User: The target is a coil containing protein from unclassified Caudoviricetes.

Target sequence: MPGSLVEFAVNGRSFKCAADADGNTMLGGKSNEFSANGDGISGRLIQTVTGWKFSGVNFAIDDDNDDQEFLQNIADGGRFVPMKAVYSDGTVRAGQGNITGDIEVSSMNGTAPLTLEGPGKFQKQ

Starting nanobody, numbered sequentially: QLQLVESGGGLVQAGGSMRLSCAASRNISNYSVGWHRQAPGKQRELVAKISNVLIYYADSVKGRFTISRDNTKNTVYLQMNSLKVEDTAVYYCAADAFDPSDIYWGQGTQVTVSS

Computed backbone of the complex, before any changes:
Amino acid sequence: MPGSLVEFAVNGRSFKCAADADGNTMLGGKSNEFSANGDGISGRLIQTVTGWKFSGVNFAIDDDNDDQEFLQNIADGGRFVPMKAVYSDGTVRAGQGNITGDIEVSSMNGTAPLTLEGPGKFQKQ
Amino acid sequence: QLQLVESGGGLVQAGGSMRLSCAASRNISNYSVGWHRQAPGKQRELVAKISNVLIYYADSVKGRFTISRDNTKNTVYLQMNSLKVEDTAVYYCAADAFDPSDIYWGQGTQVTVSS
Repeated sequence: MPGSLVEFAVNGRSFKCAADADGNTMLGGKSNEFSANGDGISGRLIQTVTGWKFSGVNFAIDDDNDDQEFLQNIADGGRFVPMKAVYSDGTVRAGQGNITGDIEVSSMNGTAPLTLEGPGKFQKQ
Repeated sequence: QLQLVESGGGLVQAGGSMRLSCAASRNISNYSVGWHRQAPGKQRELVAKISNVLIYYADSVKGRFTISRDNTKNTVYLQMNSLKVEDTAVYYCAADAFDPSDIYWGQGTQVTVSS
């Protein structure tokens, strides 16, 4: 029933993709840590702001379209760019971010496992 | 910015066919474009969507509707065959840009299927 990730757009260029079986998605927001008080019966939440993150996303790379160079130039730019995820059920999520980690293309499959992340939330449209 | 204009709606008998067009004011090859419909008293629902990777159909229209795109004309089509009275609705074209705030909607075209 839930849609799978099938397309990811990076700064205006659309890529066929698939989430790895062990990939993860964080939509962004806050993370809580419980801190107990010394009285043993009360406590508080300590909140840390998190961003959004997709890990383990396998991008299909077309060398004839200079896809690897395009993605590396985005990463080299060091600024947030528009990002868009499209799912097989037609759901769309979008935000601002960049590629993190190294961009490594598999010579066997012509794919690159990427991590994408950015500030705030990756919001459903 | 981006403007979308639907056309092609009207009255049709059950079992008939109709083609809707969504003309965009500029190039939409980088967008995902969908057809939504809203019947009286119901929530708007996604009917079909096309992108560079995805072609999606709602279960209620699979096998009867075909979405297609002509990038040279900046136009997306919805071919509707074997129409049913239940297909009666206002049909809207929508285009999703990269920024979440940049979803663009047309004004809609009425499709009425009579028995």

Model: All structures and binding effects here come from calculation, not experiment.

User: What do N30P and Y56V do to the nanobody?

Model: Asn30 in CDR1 grazes target Gly12, and Tyr56 in CDR2 rests against target Asp89. This candidate is predicted to bind far worse, with no reliable placement. Proline may distort its loop, or valine may lack tyrosine's reach.

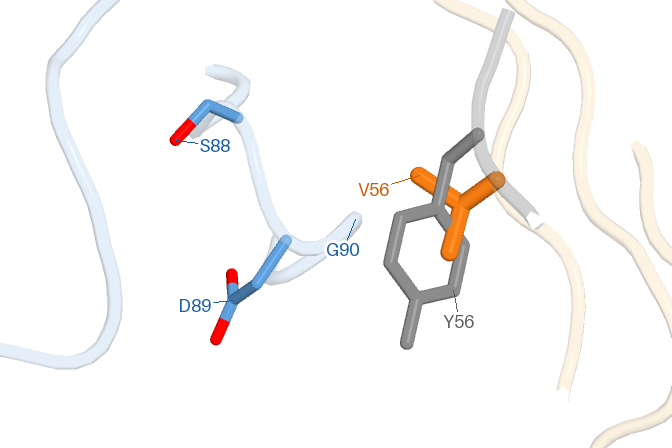
Y56V beside target Ser88, Asp89 and Gly90, with the old side chain gray, the new one orange and target residues blue. In every panel, a dashed line is a polar contact in that particular model; the text follows the consensus of the predictions, so the two can differ.

User: What about V53A with A97K?

Model: Val53 in CDR2 touches target Val6, Glu7 and Lys16, while Ala97 in CDR3 makes a backbone hydrogen bond to target Lys84. Computed binding goes down sharply, leaving the pose uncertain. Alanine probably sacrifices packing, and the added lysine may repel target Lys84.

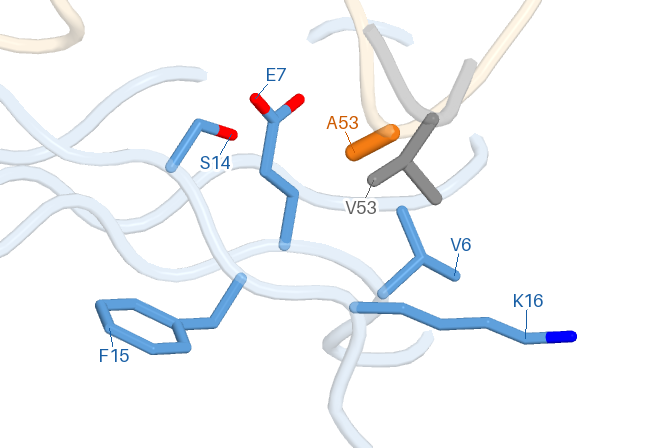
V53A near target Val6, Glu7 and Lys16.

User: And S32L with S51R?

Model: Ser32 in CDR1 brushes target Lys84 and Val92; Ser51 in CDR2 hydrogen-bonds to target Glu7. The calculation strongly disfavors the pair and gives no dependable contacts. Although arginine complements glutamate's charge, it may not fit where serine does.

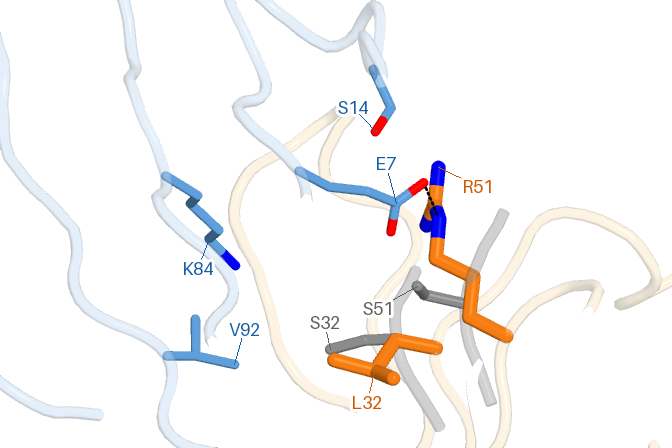
S51R and S32L with target Glu7, Lys84 and Val92.

User: How do S32F, K49S and Y56K fare?

Model: Ser32 lightly meets target Lys84 and Val92, Lys49 in CDR2 hydrogen-bonds to the backbone of target Gly90, and Tyr56 covers target Asp89. These swaps are expected to reduce affinity greatly. No convincing complex emerges, but serine is probably too short to preserve Lys49's bond.

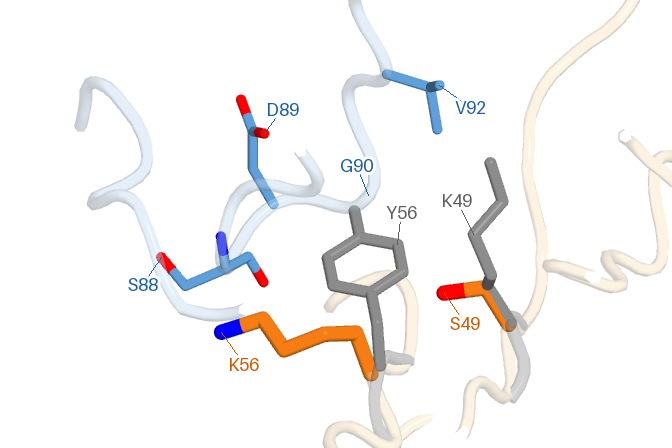
Y56K and K49S beside target Asp89 and Gly90.

User: What happens with N52K and V53Y?

Model: Asn52 in CDR2 touches target Ser14, and Val53 meets target Val6, Glu7 and Lys16. The modelled interface improves, making this the baseline. Lys52 keeps the old contact, while Tyr53 lies across target Glu7, Ser14, Phe15 and Lys16, adding a backbone hydrogen bond to that glutamate. A broad ring plausibly covers these strands better, though neither swap is isolated.

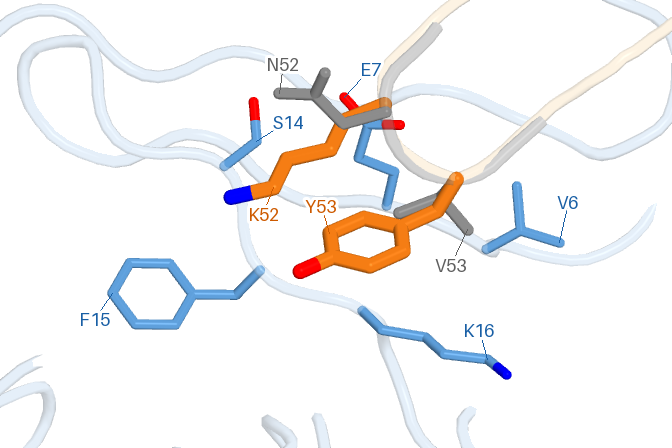
V53Y and N52K with target Glu7, Ser14, Phe15 and Lys16.

User: What about Y53Q and D102T?

Model: Tyr53 covers that strand patch, while Asp102 in CDR3 skims target Gln125. The candidate is predicted to bind far worse and cannot be placed reliably. Lost aromatic packing is a likely cause.

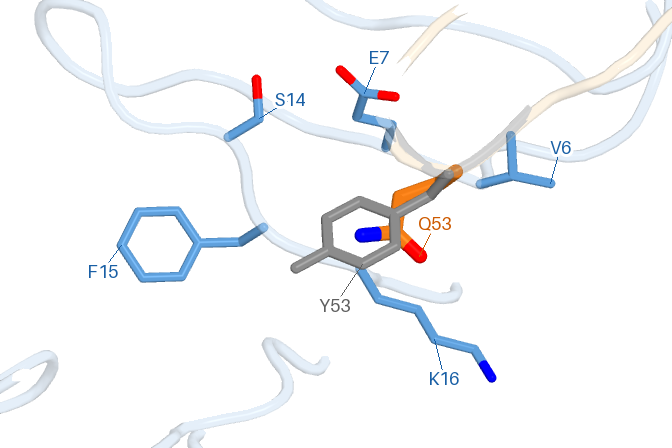
Y53Q near target Glu7, Ser14 and Lys16.

User: And Y31H, Y56R and P100L?

Model: Tyr31 in CDR1 grazes target Lys84, Tyr56 covers target Asp89 and Gly90, and Pro100 in CDR3 makes a backbone hydrogen bond to target Gln125. Computed binding goes down. His31 stays peripheral, Arg56 bonds to the backbone of target Asp89, and Leu100 shifts to target Ala94, Gly95 and Gln96. These gains may not repay the loss of Pro100's bond and of binder Leu54's contact with target Val86.

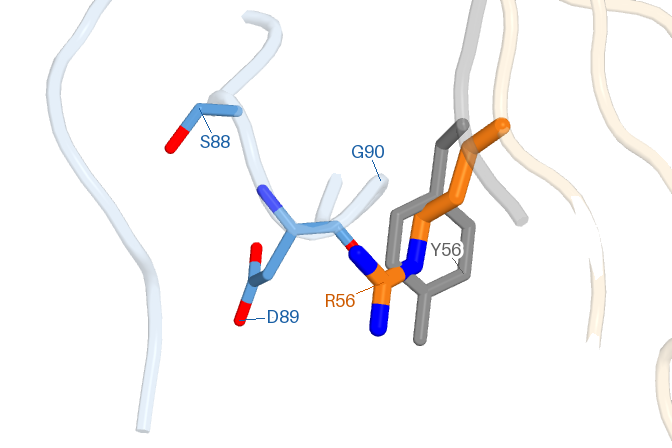
Y56R beside target Ser88, Asp89 and Gly90.

User: What do S32W, K52R and P100Q give?

Model: Ser32 brushes target Lys84 and Val92, Lys52 touches target Ser14, and Pro100 bonds to target Gln125. The calculation disfavors this combination. Trp32 hydrogen-bonds to target Glu7 and Gln100's backbone to target Lys84, but Arg52 has no stable partner, and binder Tyr53 loses its backbone bond. The bulky tryptophan may gain its contacts by displacing CDR2.

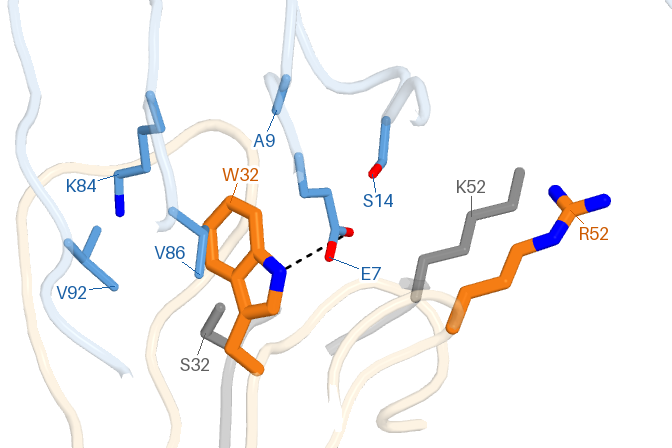
S32W and K52R with target Glu7, Ser14 and Lys84.

User: How about L54N with D96L?

Model: Leu54 in CDR2 nestles against target Val6, Val86 and Ser88. Asp96 in CDR3 makes a backbone hydrogen bond to target Lys84 and touches target Val92 and Gln125. The modelled interface deteriorates severely, with no trustworthy pose. Asparagine probably suits the valines poorly, and removing an acid near the lysine may add to the cost.

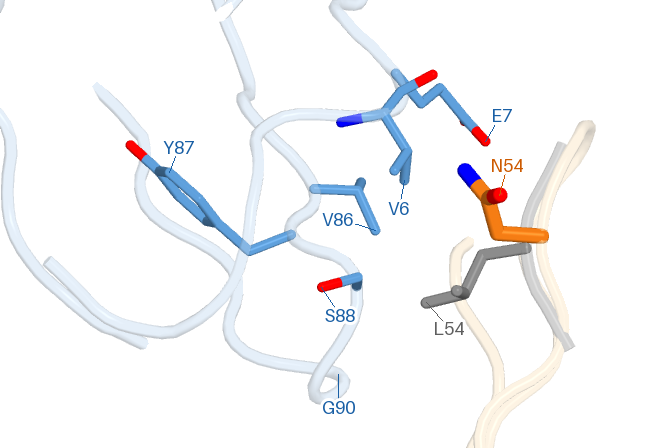
L54N near target Val6, Val86 and Ser88.

User: And F98L with D99G?

Model: In CDR3, Phe98 contacts target Gly12, Pro82 and Lys84, and Asp99 touches the same proline. The pair is expected to enhance affinity and joins the baseline. Leu98 settles against target Ala9, Lys84 and Val86. That lysine gains a backbone hydrogen bond from Gly99 and a salt bridge with binder Asp96. A smaller side chain beside a flexible glycine may let the loop seat better.

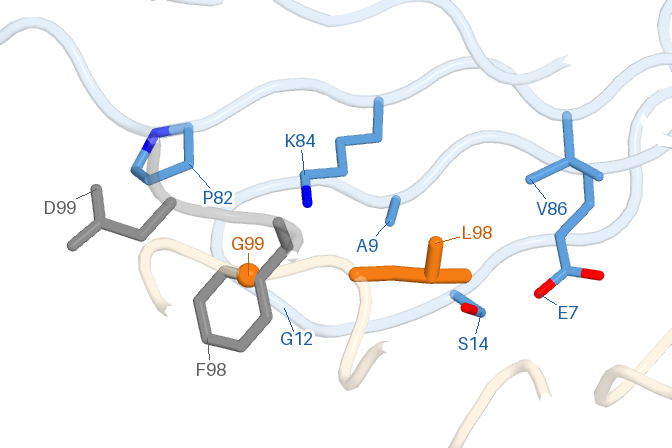
F98L and D99G with target Ala9, Pro82, Lys84 and Val86.

User: What about Y53F and D96R?

Model: Tyr53 spans target Glu7 and Ser14 through Lys16, while Asp96 pairs with target Lys84. Computed binding goes down steeply, and the placement is unresolved. Phenylalanine keeps the ring, so reversing the salt bridge's charge is the likelier cause.

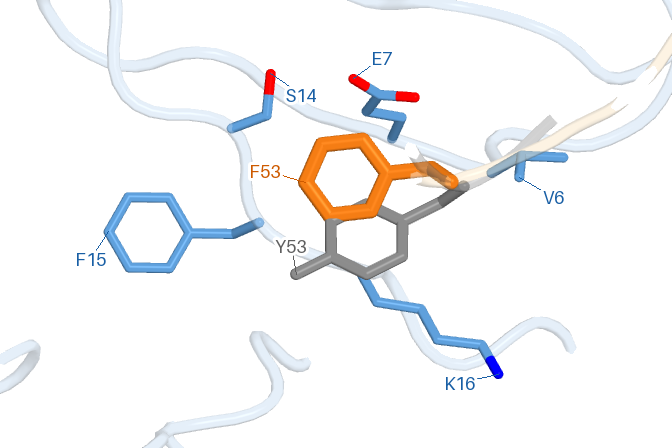
Y53F near target Glu7, Ser14 and Lys16.

User: And Y53F with K52N?

Model: Tyr53 covers the same strands, and Lys52 touches target Ser14. This candidate is predicted to bind worse. Phe53 retains tyrosine's contacts, and Asn52 hydrogen-bonds to target Glu7 and Ser14. However, binder Asp96 loses its salt bridge and binder Leu98 leaves target Ala9 and Lys84, which may outweigh the added bonds.

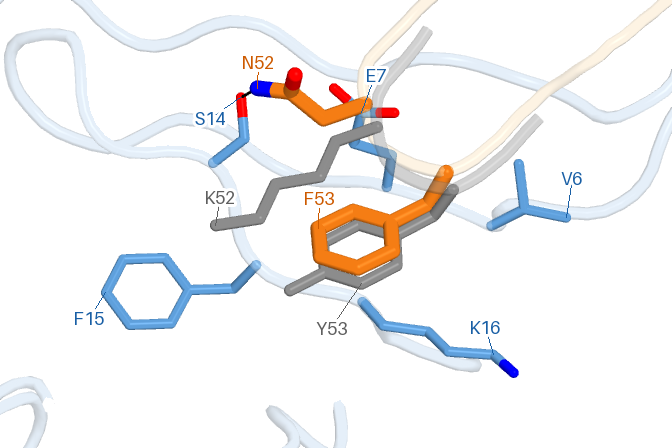
Y53F and K52N beside target Glu7, Ser14 and Lys16.

User: How do L98R, P100M and I103N fare?

Model: Leu98 meets target Ala9, Lys84 and Val86, Pro100 touches target Pro82, and Ile103, also in CDR3, skims target Gln125. The calculation heavily disfavors the trio and settles on no clear arrangement. Arginine may be a poor match for a largely nonpolar patch beside a lysine.

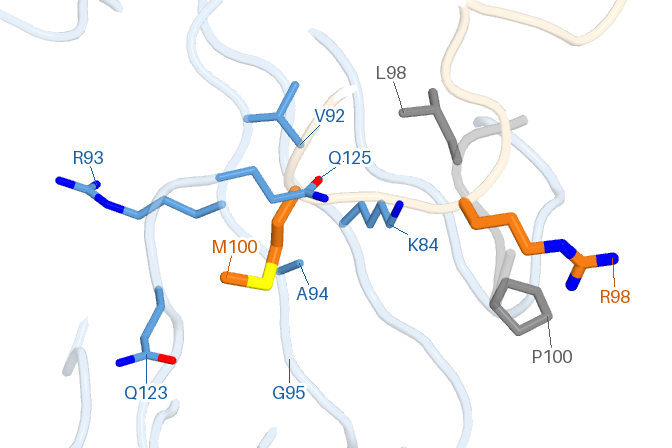
L98R and P100M with target Lys84, Ala94 and Gln125.

User: What about S32I, Y53F and P100S?

Model: Ser32 now lacks a consistent partner, Tyr53 covers its strand patch, and Pro100 touches target Pro82. Computed binding goes up, and this becomes the baseline. Ile32 reaches target Val92, Phe53 preserves the ring's contacts, and Ser100 and binder Ala97 make backbone hydrogen bonds to target Lys84. Binder Leu54 regains target Val86 as binder Leu98 leaves it. The added packing and bonds may both help, but no single swap can be credited.

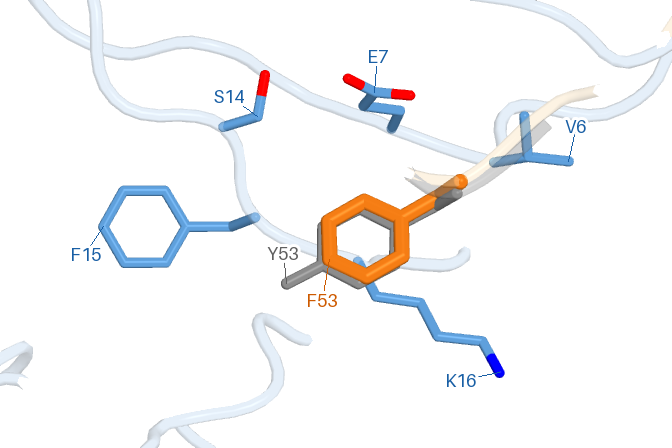
Y53F with target Glu7, Phe15 and Lys16.

User: And K49D with L98G?

Model: Lys49 bonds to the backbone of target Gly90, and Leu98 rests on target Ala9 and Gly12. These swaps are expected to reduce affinity substantially, leaving no credible pose. Aspartate probably cannot replace lysine as a hydrogen-bond donor, and glycine has no side chain to pack.

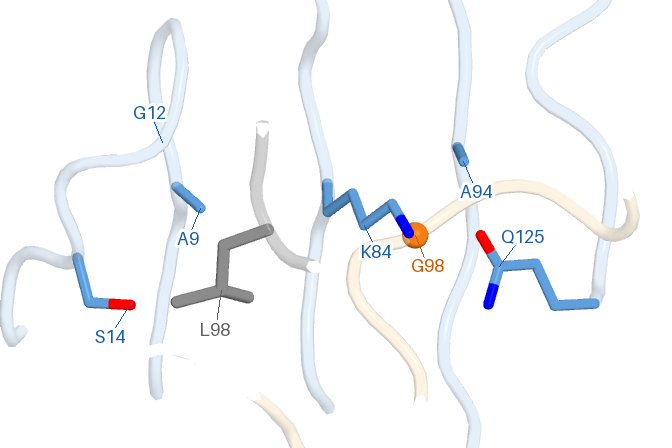
L98G near target Ala9, Gly12 and Lys84.

User: What do I32E and F53K do?

Model: Ile32 touches target Val92, and Phe53 spans target Glu7 and Ser14 through Lys16. The modelled interface deteriorates markedly, and new contacts cannot be assigned. Both swaps put charges at packing positions, where shedding water is probably costly.

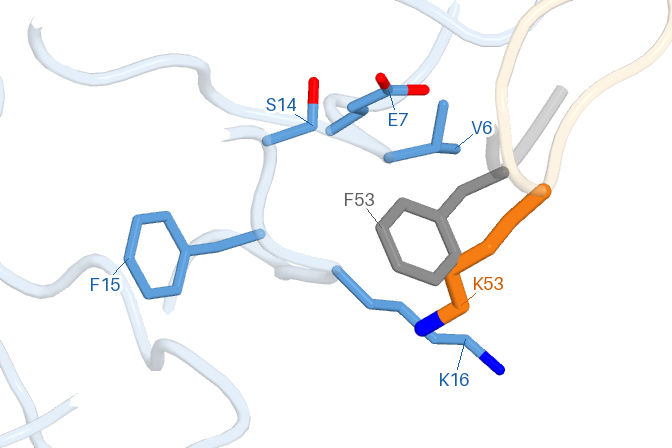
F53K beside target Glu7, Ser14 and Lys16.

User: Which design comes out best overall?

Model: The one carrying S32I, N52K, V53F, F98L, D99G and P100S, which is predicted to bind far better than the start and has a confidently modelled interface.

Its sequence: QLQLVESGGGLVQAGGSMRLSCAASRNISNYIVGWHRQAPGKQRELVAKISKFLIYYADSVKGRFTISRDNTKNTVYLQMNSLKVEDTAVYYCAADALGSSDIYWGQGTQVTVSS

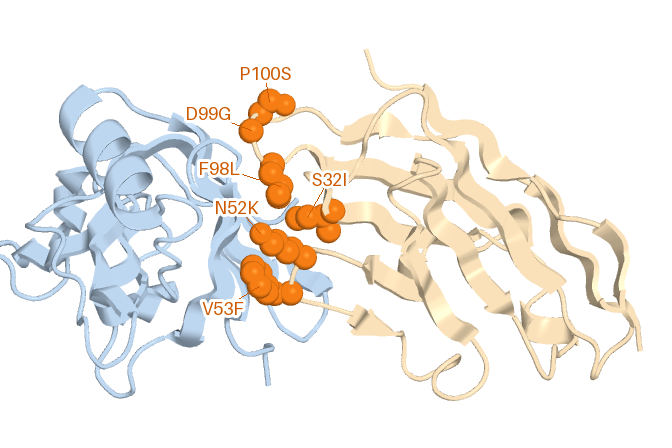
The final complex, with the target pale blue, the binder pale orange and side chains that differ from the start as orange spheres.

User: What does this target want from a binder?

Model: In CDR2, the predictions favor an aromatic ring at position 53 over target Glu7 and Ser14 through Lys16, with nonpolar Leu54 against target Val6 and Val86. Around them, small Ser51 hydrogen-bonds to target Glu7, long Lys49 reaches the backbone of target Gly90, and Tyr56 covers target Asp89.

In CDR3, they favor surrounding target Lys84 with an acid at binder position 96 and backbone bonds from Ala97 and Ser100. Binder Leu98 supplies nonpolar packing beside flexible Gly99, as does Ile32 in CDR1.

They disfavor candidates with positive charge at binder positions 96 to 98, small or polar replacements at 53 and 54, or substitutions at 49, 51 and 56. Since the swaps always come in groups, each preference is an inference from combinations.